Designing an antibody Fv against a Patescibacteria GIY-YIG nuclease family protein

Target, a GIY-YIG nuclease family protein from the Patescibacteria group (possibly one domain of it): MYFVYLLQSEKDHQYYIGQTQDLSIRLEQHNAGTVRSTRHRTPFRLVGHETHPTRAEARWREYTLKRSAHQRKKFIEKLTHIPG

Starting design: VH: EVQLQESGPSLVKPSQTLSLTCSVTGDSITDDYWSWIRKFPGNKLEYMGYINAVGNTYYHPSLKSRISITRDTSKNQYYLQLNSVTTEDTATYYCAREILGYWGQGTSVTVSS VL: DIVLTQSPATLSVTPGDSVSLSCRASQSVLKLLHWYQQKSHESPRLLIKYANKLVSGIPSRFSGSGSGTDFTLSINSVETEDFGMYFCQQRYGPPSTFGGGTKLEIK

Predicted complex (target, then binder):
């Protein structure tokens, strides 16, 4: 089981999208400051996630969400329950 | 072997600032969460906050107006300051390396006139 | 705040008994639930991290299970050194919170 997840920084209130096999460990890695891309934006809260049966599907979803503003907006709206 | 040791006053008067030091040996404070946790009379534990590997802090909302956690990486120490204490701040204070689960021995602090 | 409710408050057993301690969260904490032991006048000792991962150096008679809201610490064949307090901690939602504890005592 693989996860595509949405975090929100409590420091800057902006989102971060990632992919992992273990949500619990990954969230702690972010907040411990050991993930280079997010270490200056900690702490984060987990907003939500999607599950995928394969790594390839999860990596493709993460890739798509990072490159498509439309898909990213829909993903965020779905997980926050906030239209628009 | 990682060791954490709390130090500071055992008695503080109401309205004063409680200042504690956590001295860390055996590993660097630039990895993991480094937290302050207190145990009240009656064995209730309260998570006060942390400073993480890059120096970012988190504070319990009920303490946010009067708590500060800082560090000195050259001394491998991190610090708690709690302003405007009352008798309700009487507790045993622990420092902890959270992910690996190493806690200091604890230091008893009494807030009394 | 996420409330952790531990039960029972006290568990009286004879050495050799097997026991289970419960921790229930007021909302899902995924597997960000950790178990500690604290004996009198000692600092807490981490036993289980991430619900079910035994910490290096902890005897294999300790195990953890659960995900989401319901978690269990199990001790298979309690030894005299196991008596003391047991706490759960969640690190999912800020602030981190602790359960009220279960006292494991000799019958």
């Amino acid at each position: 089981m693989y996860f595509v997840y949405l975090l929100q920084s409590e420091k800057d209130h902006q989102y971060y999208i990632g992919q992992t096999q273990d949500l619990s460990i990954r969230l702690e890695q972010h907040n411990a400051g050991t993930v280079r891309s997010t270490r200056h934006r900690t702490p984060f809260r987990l907003v939500g996630h999607e599950t995928h049966p394969t790594r390839a599907e999860a990596r493709w979803r993460e890739y798509t969400l990072k490159r498509s503003a439309h898909q990213r907006k829909k993903f965020i709206e779905k997980l926050t329950h906030i239209p628009g | 072997e990682v060791q954490l040791q709390e130090s500071g006053p055992s008695l503080v008067k109401p309205s004063q600032t409680l200042s504690l030091t956590c001295s860390v040996t055996g590993d660097s404070i630039t990895d993991d969460y480094w937290s302050w946790i207190r145990k009240f009379p009656g064995n209730k534990l309260e998570y006060m906050g942390y400073i993480n590997a890059v120096g970012n802090t988190y504070y319990h909302p009920s303490l946010k107006s009067r708590i500060s956690i800082t560090r000195d990486t050259s001394k491998n120490q991190y610090y708690l300051q709690l302003n405007s204490v009352t008798t309700e701040d009487t507790a045993t204070y622990y420092c902890a390396r959270e992910i690996l689960g190493y806690w200091g021995q604890g230091t008893s602090v009494t807030v009394s006139s | 705040d996420i409330v952790l409710t531990q039960s029972p408050a006290t568990l009286s057993v004879t050495p050799g008994d097997s026991v289970s301690l419960s921790c229930r969260a007021s909302q899902s904490v995924l597997k960000l639930l950790h178990w500690y032991q604290q004996k009198s006048h000692e600092s807490p000792r981490l036993l289980i991290k991430y619900a079910n991962k035994l910490v290096s150096g902890i005897p294999s008679r300790f195990s953890g299970s659960g995900s989401g809201t319901d978690f269990t610490l199990s001790i298979n064949s309690v030894e005299t050194e196991d008596f003391g307090m047991y706490f759960c901690q969640q690190r999912y939602g800020p602030p981190s919170t602790f359960g009220g504890g279960t006292k494991l005592e000799i019958k």

All structures and binding effects described here are computed predictions, not laboratory measurements.

1. The first mutation is H:Y33->L. (H: and L: mark the binder's heavy and light chains, target residues have no prefix, and each chain is numbered sequentially.) This CDR-H1 tyrosine rests against E28, N31 and A32 on a target helix. Predicted binding is essentially unchanged, so the starting design stays. Leucine keeps only the contact with A32, which suggests that a medium-sized hydrophobic side chain can do much of the ring's job.

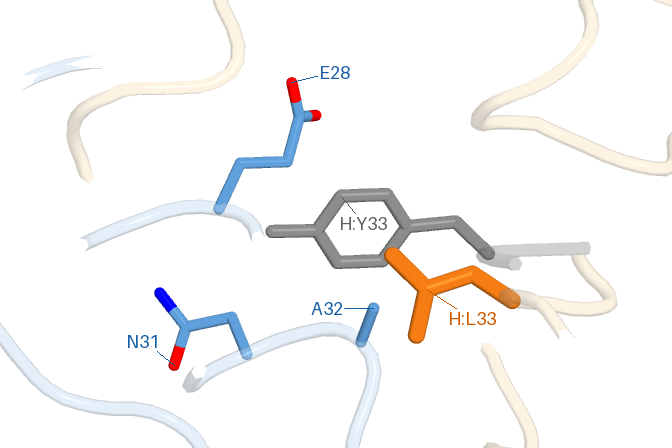
H:Y33->L beside E28, N31 and A32, with the old side chain gray, the new one orange and target residues blue. The close-ups each come from a single predicted structure, whose polar contacts are dashed; the text counts only contacts that most of the models share.

2. L:L30->F replaces a CDR-L1 leucine that only grazes L23, S24 and L46. Predicted affinity stays about level, and the mutation is dropped. The ring lies against L46 and H49, and a few contacts form elsewhere, but L:K31 loses its backbone hydrogen bond to S24. Gains and losses may cancel.

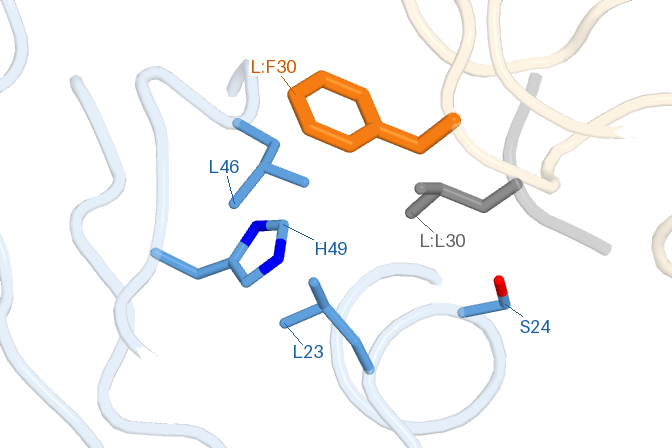
L:L30->F with L23, S24, L46 and H49.

3. This trial combines H:A53->L and H:N56->F in CDR-H2. The alanine forms a backbone-to-backbone hydrogen bond with A32, while the asparagine hydrogen-bonds to T42 and to the backbones of R39 and T42. The pair is predicted to weaken binding and is discarded. The new residues cannot be placed reliably. Phenylalanine cannot reproduce the amide's hydrogen bonds, and leucine may crowd a close backbone approach, but either could be responsible.

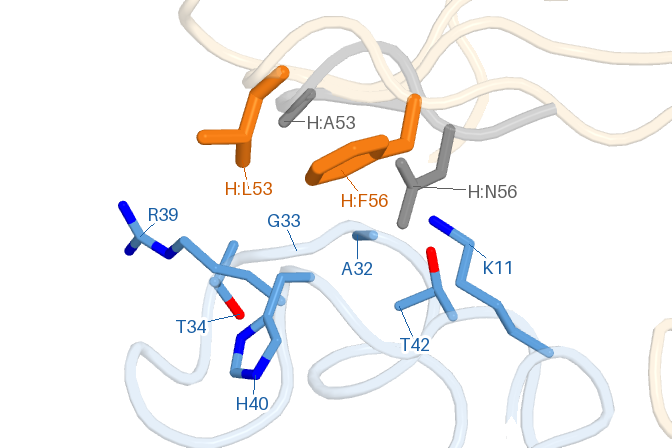
H:A53->L and H:N56->F near A32, G33, R39 and T42.

4. L:L30->I is paired with L:Y92->V. The leucine lightly touches L23, S24 and L46, and the CDR-L3 tyrosine lies against L27 and L46. Predicted affinity increases sharply, making this the best design so far. Isoleucine sits firmly against all of leucine's partners, and valine retains L27. Nearby, L:L32 gains a backbone hydrogen bond to S24, L:K53 a salt bridge with D22, and L:P94 a contact with E10. Compact, branched side chains may let the light chain settle better on this hydrophobic patch, though their contributions are not separated.

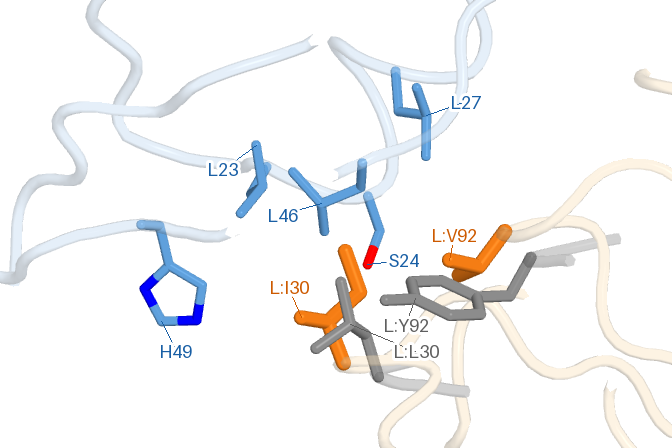
L:L30->I and L:Y92->V with L23, S24, L27 and L46.

5. Next come H:D32->N, at a CDR-H1 aspartate that brushes A32, and L:I30->L, at the isoleucine contacting L23, S24 and L46. Predicted binding is reduced, and neither is kept. Asparagine remains peripheral, near A32 and T34. Leucine holds L23 and L46 but not S24, and L:Y50 loses its hydrogen bond to E28. Isoleucine's shape may fit better, although the lost heavy-chain charge could also matter.

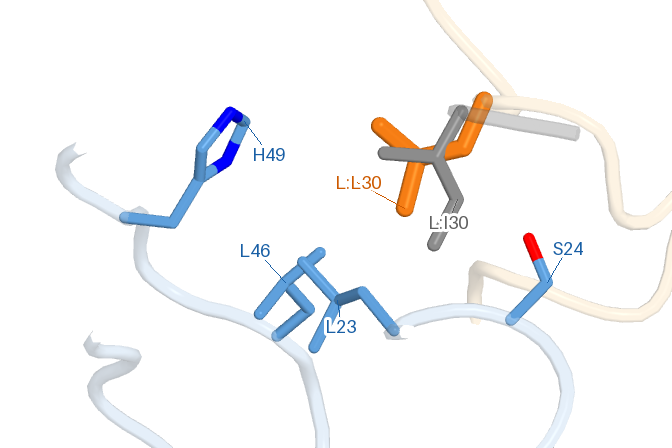
L:I30->L with L23, S24, L46 and H49.

6. L:V92->G removes the side chain that rests on L27. This is predicted to diminish binding, so valine stays. Glycine makes no lasting target contact, and both the L:L32 backbone bond to S24 and the L:K53 salt bridge disappear. Valine probably supplies hydrophobic cover and restrains the loop, whereas glycine leaves a gap and adds flexibility.

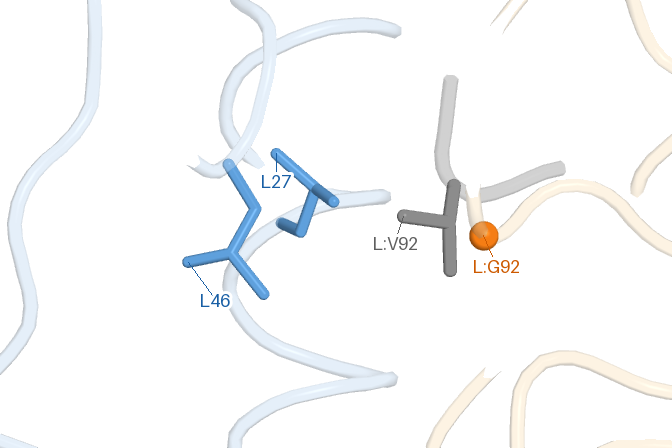
L:V92->G with L27 and L46.

7. H:Y50->R and H:Y58->A replace CDR-H2 tyrosines, the first skimming N31 and P43, the second lying against P43. Predicted binding is about the same, and the best design so far stands. Both replacements touch the target only lightly. H:A53 picks up G33, while the H:N56 bond to R39 and the L:K53 salt bridge are lost. This edge of the interface appears tolerant.

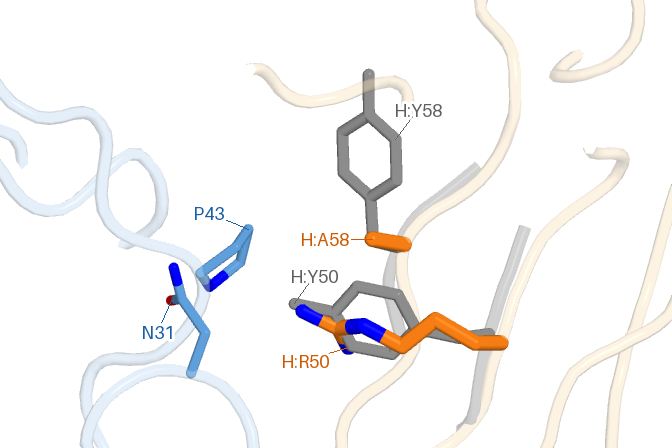
H:Y50->R and H:Y58->A with N31 and P43.

8. H:D32->N now accompanies H:E98->M. The aspartate grazes A32, and the CDR-H3 glutamate has no persistent target contact. Predicted affinity decreases steeply, and the pair is set aside. Asparagine rests on A32 and methionine stays clear of the target, so the contacts do not explain the loss. Removing both negative charges might disturb loop structure or overall electrostatics.

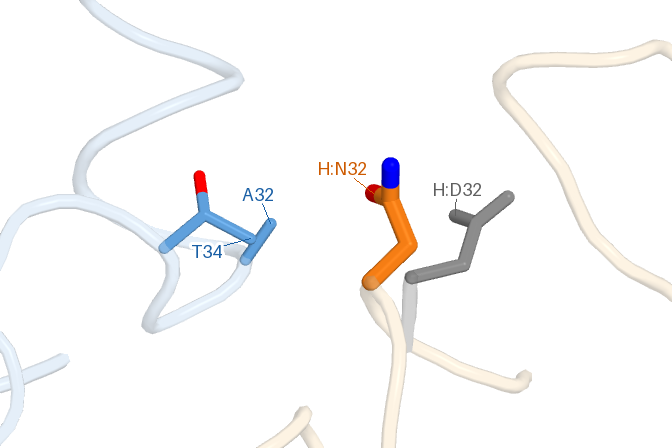
H:D32->N with A32 and T34.

9. L:P94->Q changes a CDR-L3 proline lying against E10 and R45. The mutation is predicted to strengthen binding and is carried forward. Glutamine hydrogen-bonds to the backbone of F44, on a target strand. H:A53 gains G33, although the H:N56 bond to R39, the L:I30 contact with L46 and the L:K53 salt bridge go. The likely benefit is a flexible amide reaching a backbone group that proline cannot bond with.

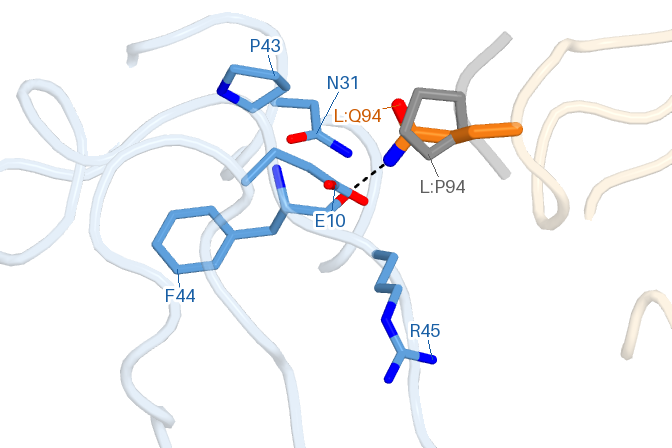
L:P94->Q with E10, P43, F44 and R45.

10. This trial joins H:D31->S and L:L32->N. The aspartate just reaches T34, while the CDR-L1 leucine contacts S24 and E28 and bonds to S24 through its backbone. Predicted binding is improved, and both enter the best design so far. Serine stays marginal. Asparagine keeps the S24 interactions and hydrogen-bonds to E28, as L:Y50 gives up its own bond there. L:I30 shifts from S24 to F3, H:N56 closes on T42, and the L:K53 salt bridge returns. An amide plausibly suits the E28 carboxylate better than leucine does, but serine may contribute too.

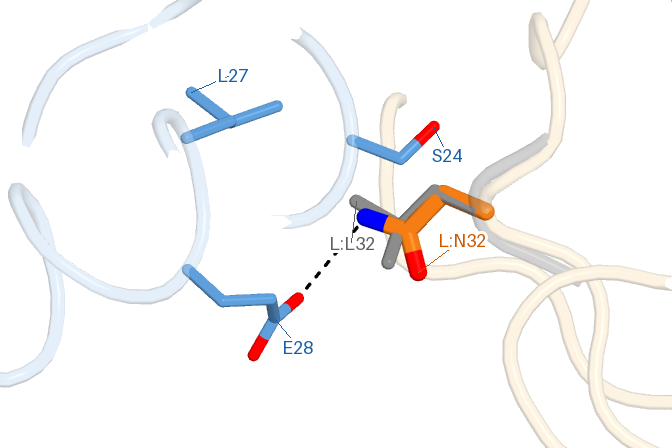
L:L32->N with S24, L27 and E28.

11. L:I30->T alters the isoleucine now resting on F3 and L23. It is predicted to weaken binding greatly and is rejected. Threonine hydrogen-bonds to S24 but gives up the hydrophobic contacts. Both side chains branch at the beta carbon, so branching alone is evidently insufficient: the position seems to need nonpolar bulk.

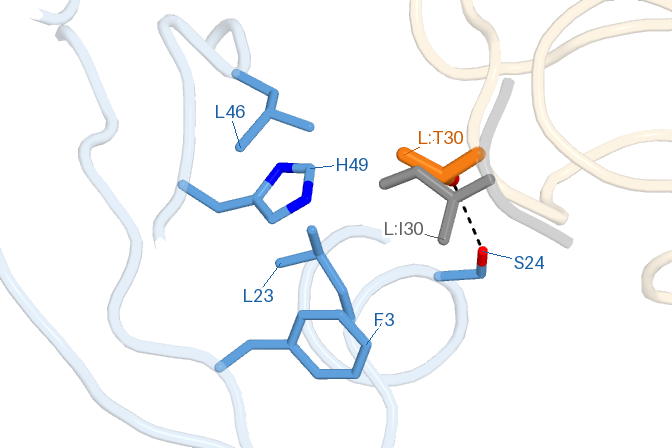
L:I30->T with F3, L23 and S24.

12. L:I30->L is tried with L:Q94->I, changing the residue that contacts F3 and L23 and the one bonded to the F44 backbone. Predicted affinity decreases, so the best design so far remains. Leucine trades F3 for L46, and the new isoleucine lies against P43 and R45 without the hydrogen bond. Either change could account for the decline, and extra contact between L:V92 and L46 does not offset it.

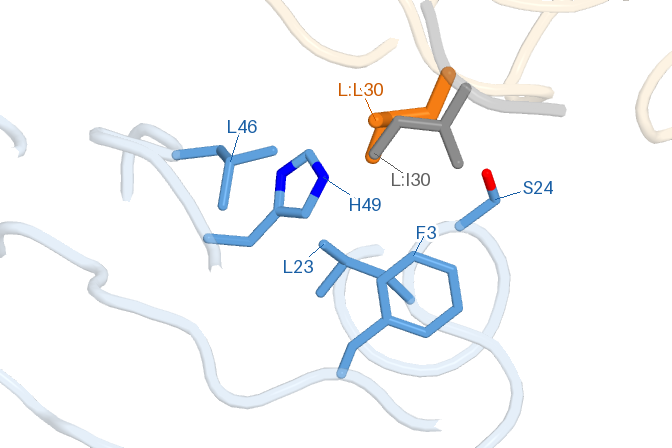
L:I30->L with F3, L23 and L46.

13. L:I30->Y comes with L:Y50->T. The isoleucine touches F3 and L23, and the CDR-L2 tyrosine spans S24, I25 and E28. Predicted binding is strongly reduced, and both are dropped. The new tyrosine contacts L23, L46 and H49 and hydrogen-bonds to H49, but threonine falls out of steady contact. The L:K31 bond to S24 and the L:K53 salt bridge vanish. Since phenylalanine was tolerated at L:30 earlier, uncovering the helix at L:50 is a plausible cause, though not an isolated one.

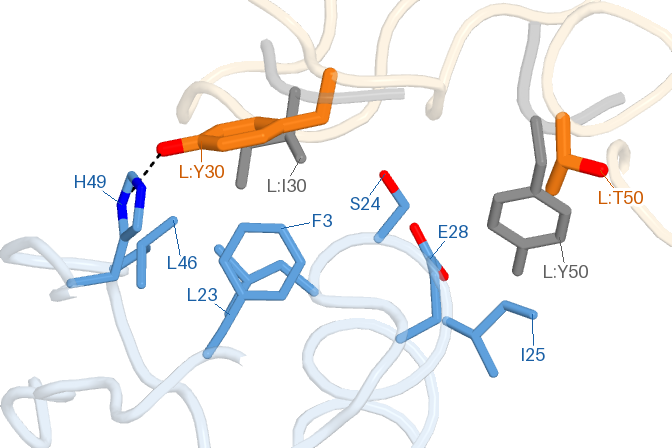
L:I30->Y and L:Y50->T with F3, L23, S24, I25, E28 and H49.

14. The mutations here are H:N52->T and L:K31->R. The CDR-H2 asparagine rests on A32 and hydrogen-bonds to T42 and the N31 backbone, while the lysine bonds to S24 through its own backbone. Together they are predicted to diminish binding severely and are not retained. Arginine preserves the S24 bond and adds a salt bridge with D22. Threonine keeps only A32, and H:Y33 loses a hydrogen bond to E28. Threonine's shorter reach is the likelier problem, though arginine may share the blame.

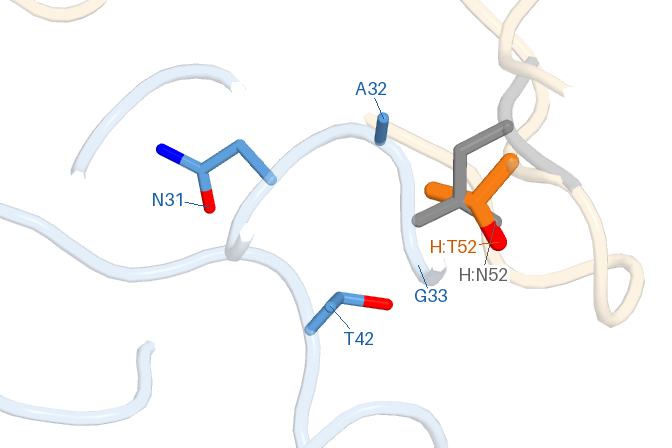
H:N52->T with N31, A32 and T42.

15. L:V92->N replaces a valine that by now only brushes L27 and L46. Predicted affinity decreases markedly, and valine is retained. Asparagine makes the same light contacts, but L:I30 loses F3 and H:A53 loses G33. An amide beside these leucines may shed water without finding a bonding partner. As with glycine, the result suggests that valine matters more than its modest contacts imply.

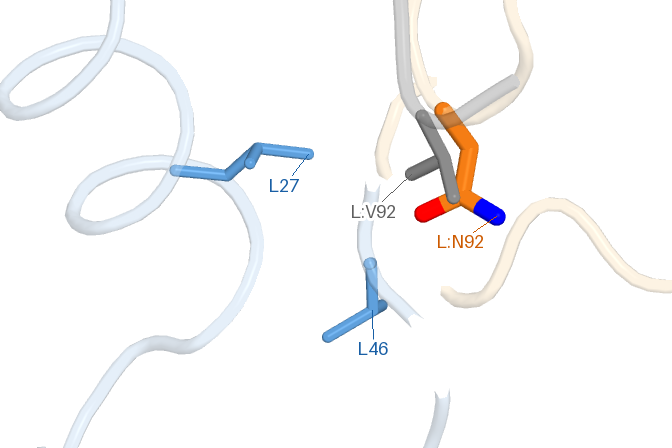
L:V92->N with L27 and L46.

16. L:K53->R changes the CDR-L2 lysine that forms a salt bridge with D22. Predicted binding is effectively unchanged, and lysine stays. Arginine makes the same bridge, so either positive side chain appears to serve.

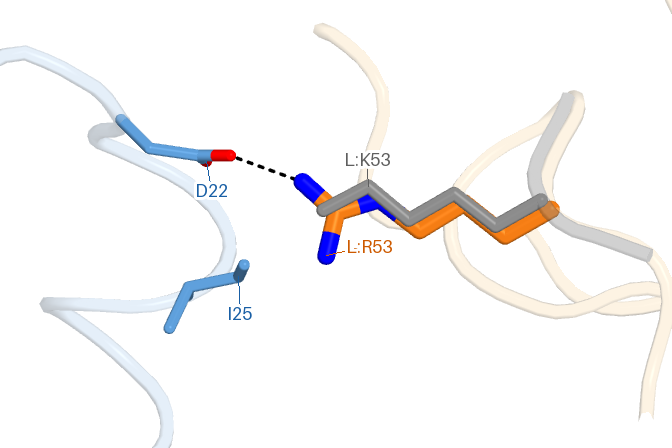
L:K53->R with D22 and I25.

17. L:Q94->Y replaces the glutamine bonded to the F44 backbone. A large drop in affinity is predicted, and the mutation is discarded. Tyrosine lies against P43 without that bond. Contacts shift in both chains, with H:A53 losing G33, H:N56 loosening on T42 and L:I30 moving from F3 to L46. Taken with proline and isoleucine, this suggests that packing here is a poor substitute for a well-placed amide.

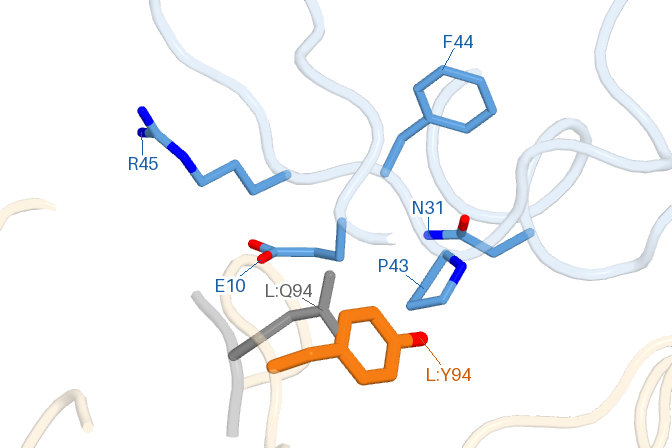
L:Q94->Y with P43, F44 and R45.

18. H:Y33->G removes the tyrosine that hydrogen-bonds to E28 and rests on A32. This is predicted to weaken binding substantially, so tyrosine is kept. Glycine hardly reaches A32, and new contacts from H:I99 to A32 and L:Y50 to E28 do not compensate. Because leucine was tolerated in the starting design, lost bulk probably matters more than the lost hydroxyl.

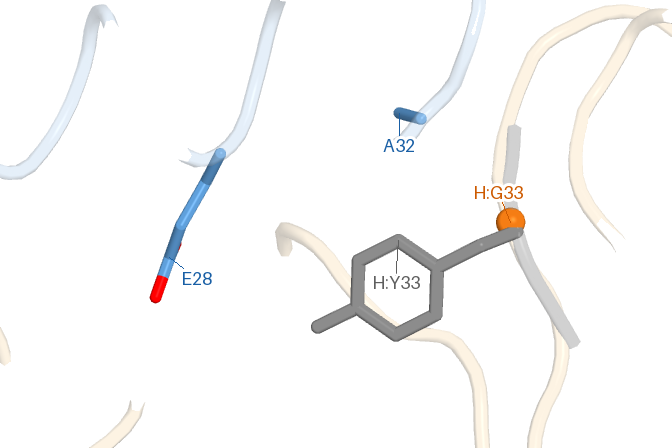
H:Y33->G with E28 and A32.

The best design overall comes from trial 10 and carries H:D31->S, L:L30->I, L:L32->N, L:Y92->V and L:P94->Q. Its interface is modelled with confidence, and its predicted binding is much stronger than that of the starting design.

Final design: VH: EVQLQESGPSLVKPSQTLSLTCSVTGDSITSDYWSWIRKFPGNKLEYMGYINAVGNTYYHPSLKSRISITRDTSKNQYYLQLNSVTTEDTATYYCAREILGYWGQGTSVTVSS VL: DIVLTQSPATLSVTPGDSVSLSCRASQSVIKNLHWYQQKSHESPRLLIKYANKLVSGIPSRFSGSGSGTDFTLSINSVETEDFGMYFCQQRVGQPSTFGGGTKLEIK

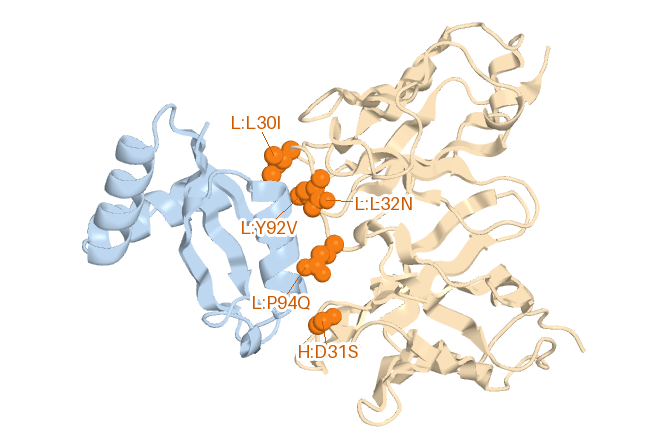
The final complex, with the target pale blue, the binder pale orange and side chains that differ from the start as orange spheres.

The predictions favor a binder that covers the target helix from S24 to A32 and surrounds E28 with polar partners: H:Y33 and L:N32 for hydrogen bonds, and L:R91 for a salt bridge. L:Y50 and H:I99 add packing, and H:33 needs a substantial side chain over A32. D22 pairs with either lysine or arginine at L:53.

At the hydrophobic patch of F3, L23, L27 and L46, they favor compact nonpolar residues, with isoleucine at L:30 and valine at L:92. Toward the R39 to F44 stretch, they favor amides that can reach backbone groups: glutamine at L:94 and, on evidence from paired mutations, asparagines at H:52 and H:56 with a small H:A53 alongside.

The changes to avoid, by these predictions, are small polar residues on the hydrophobic patch, glycine at H:33 or L:92, bulky hydrophobic replacements for those amides, and neutralizing H:D32 and H:E98 together. An added hydrogen bond or salt bridge is no guarantee of better predicted binding when an existing interaction is lost with it.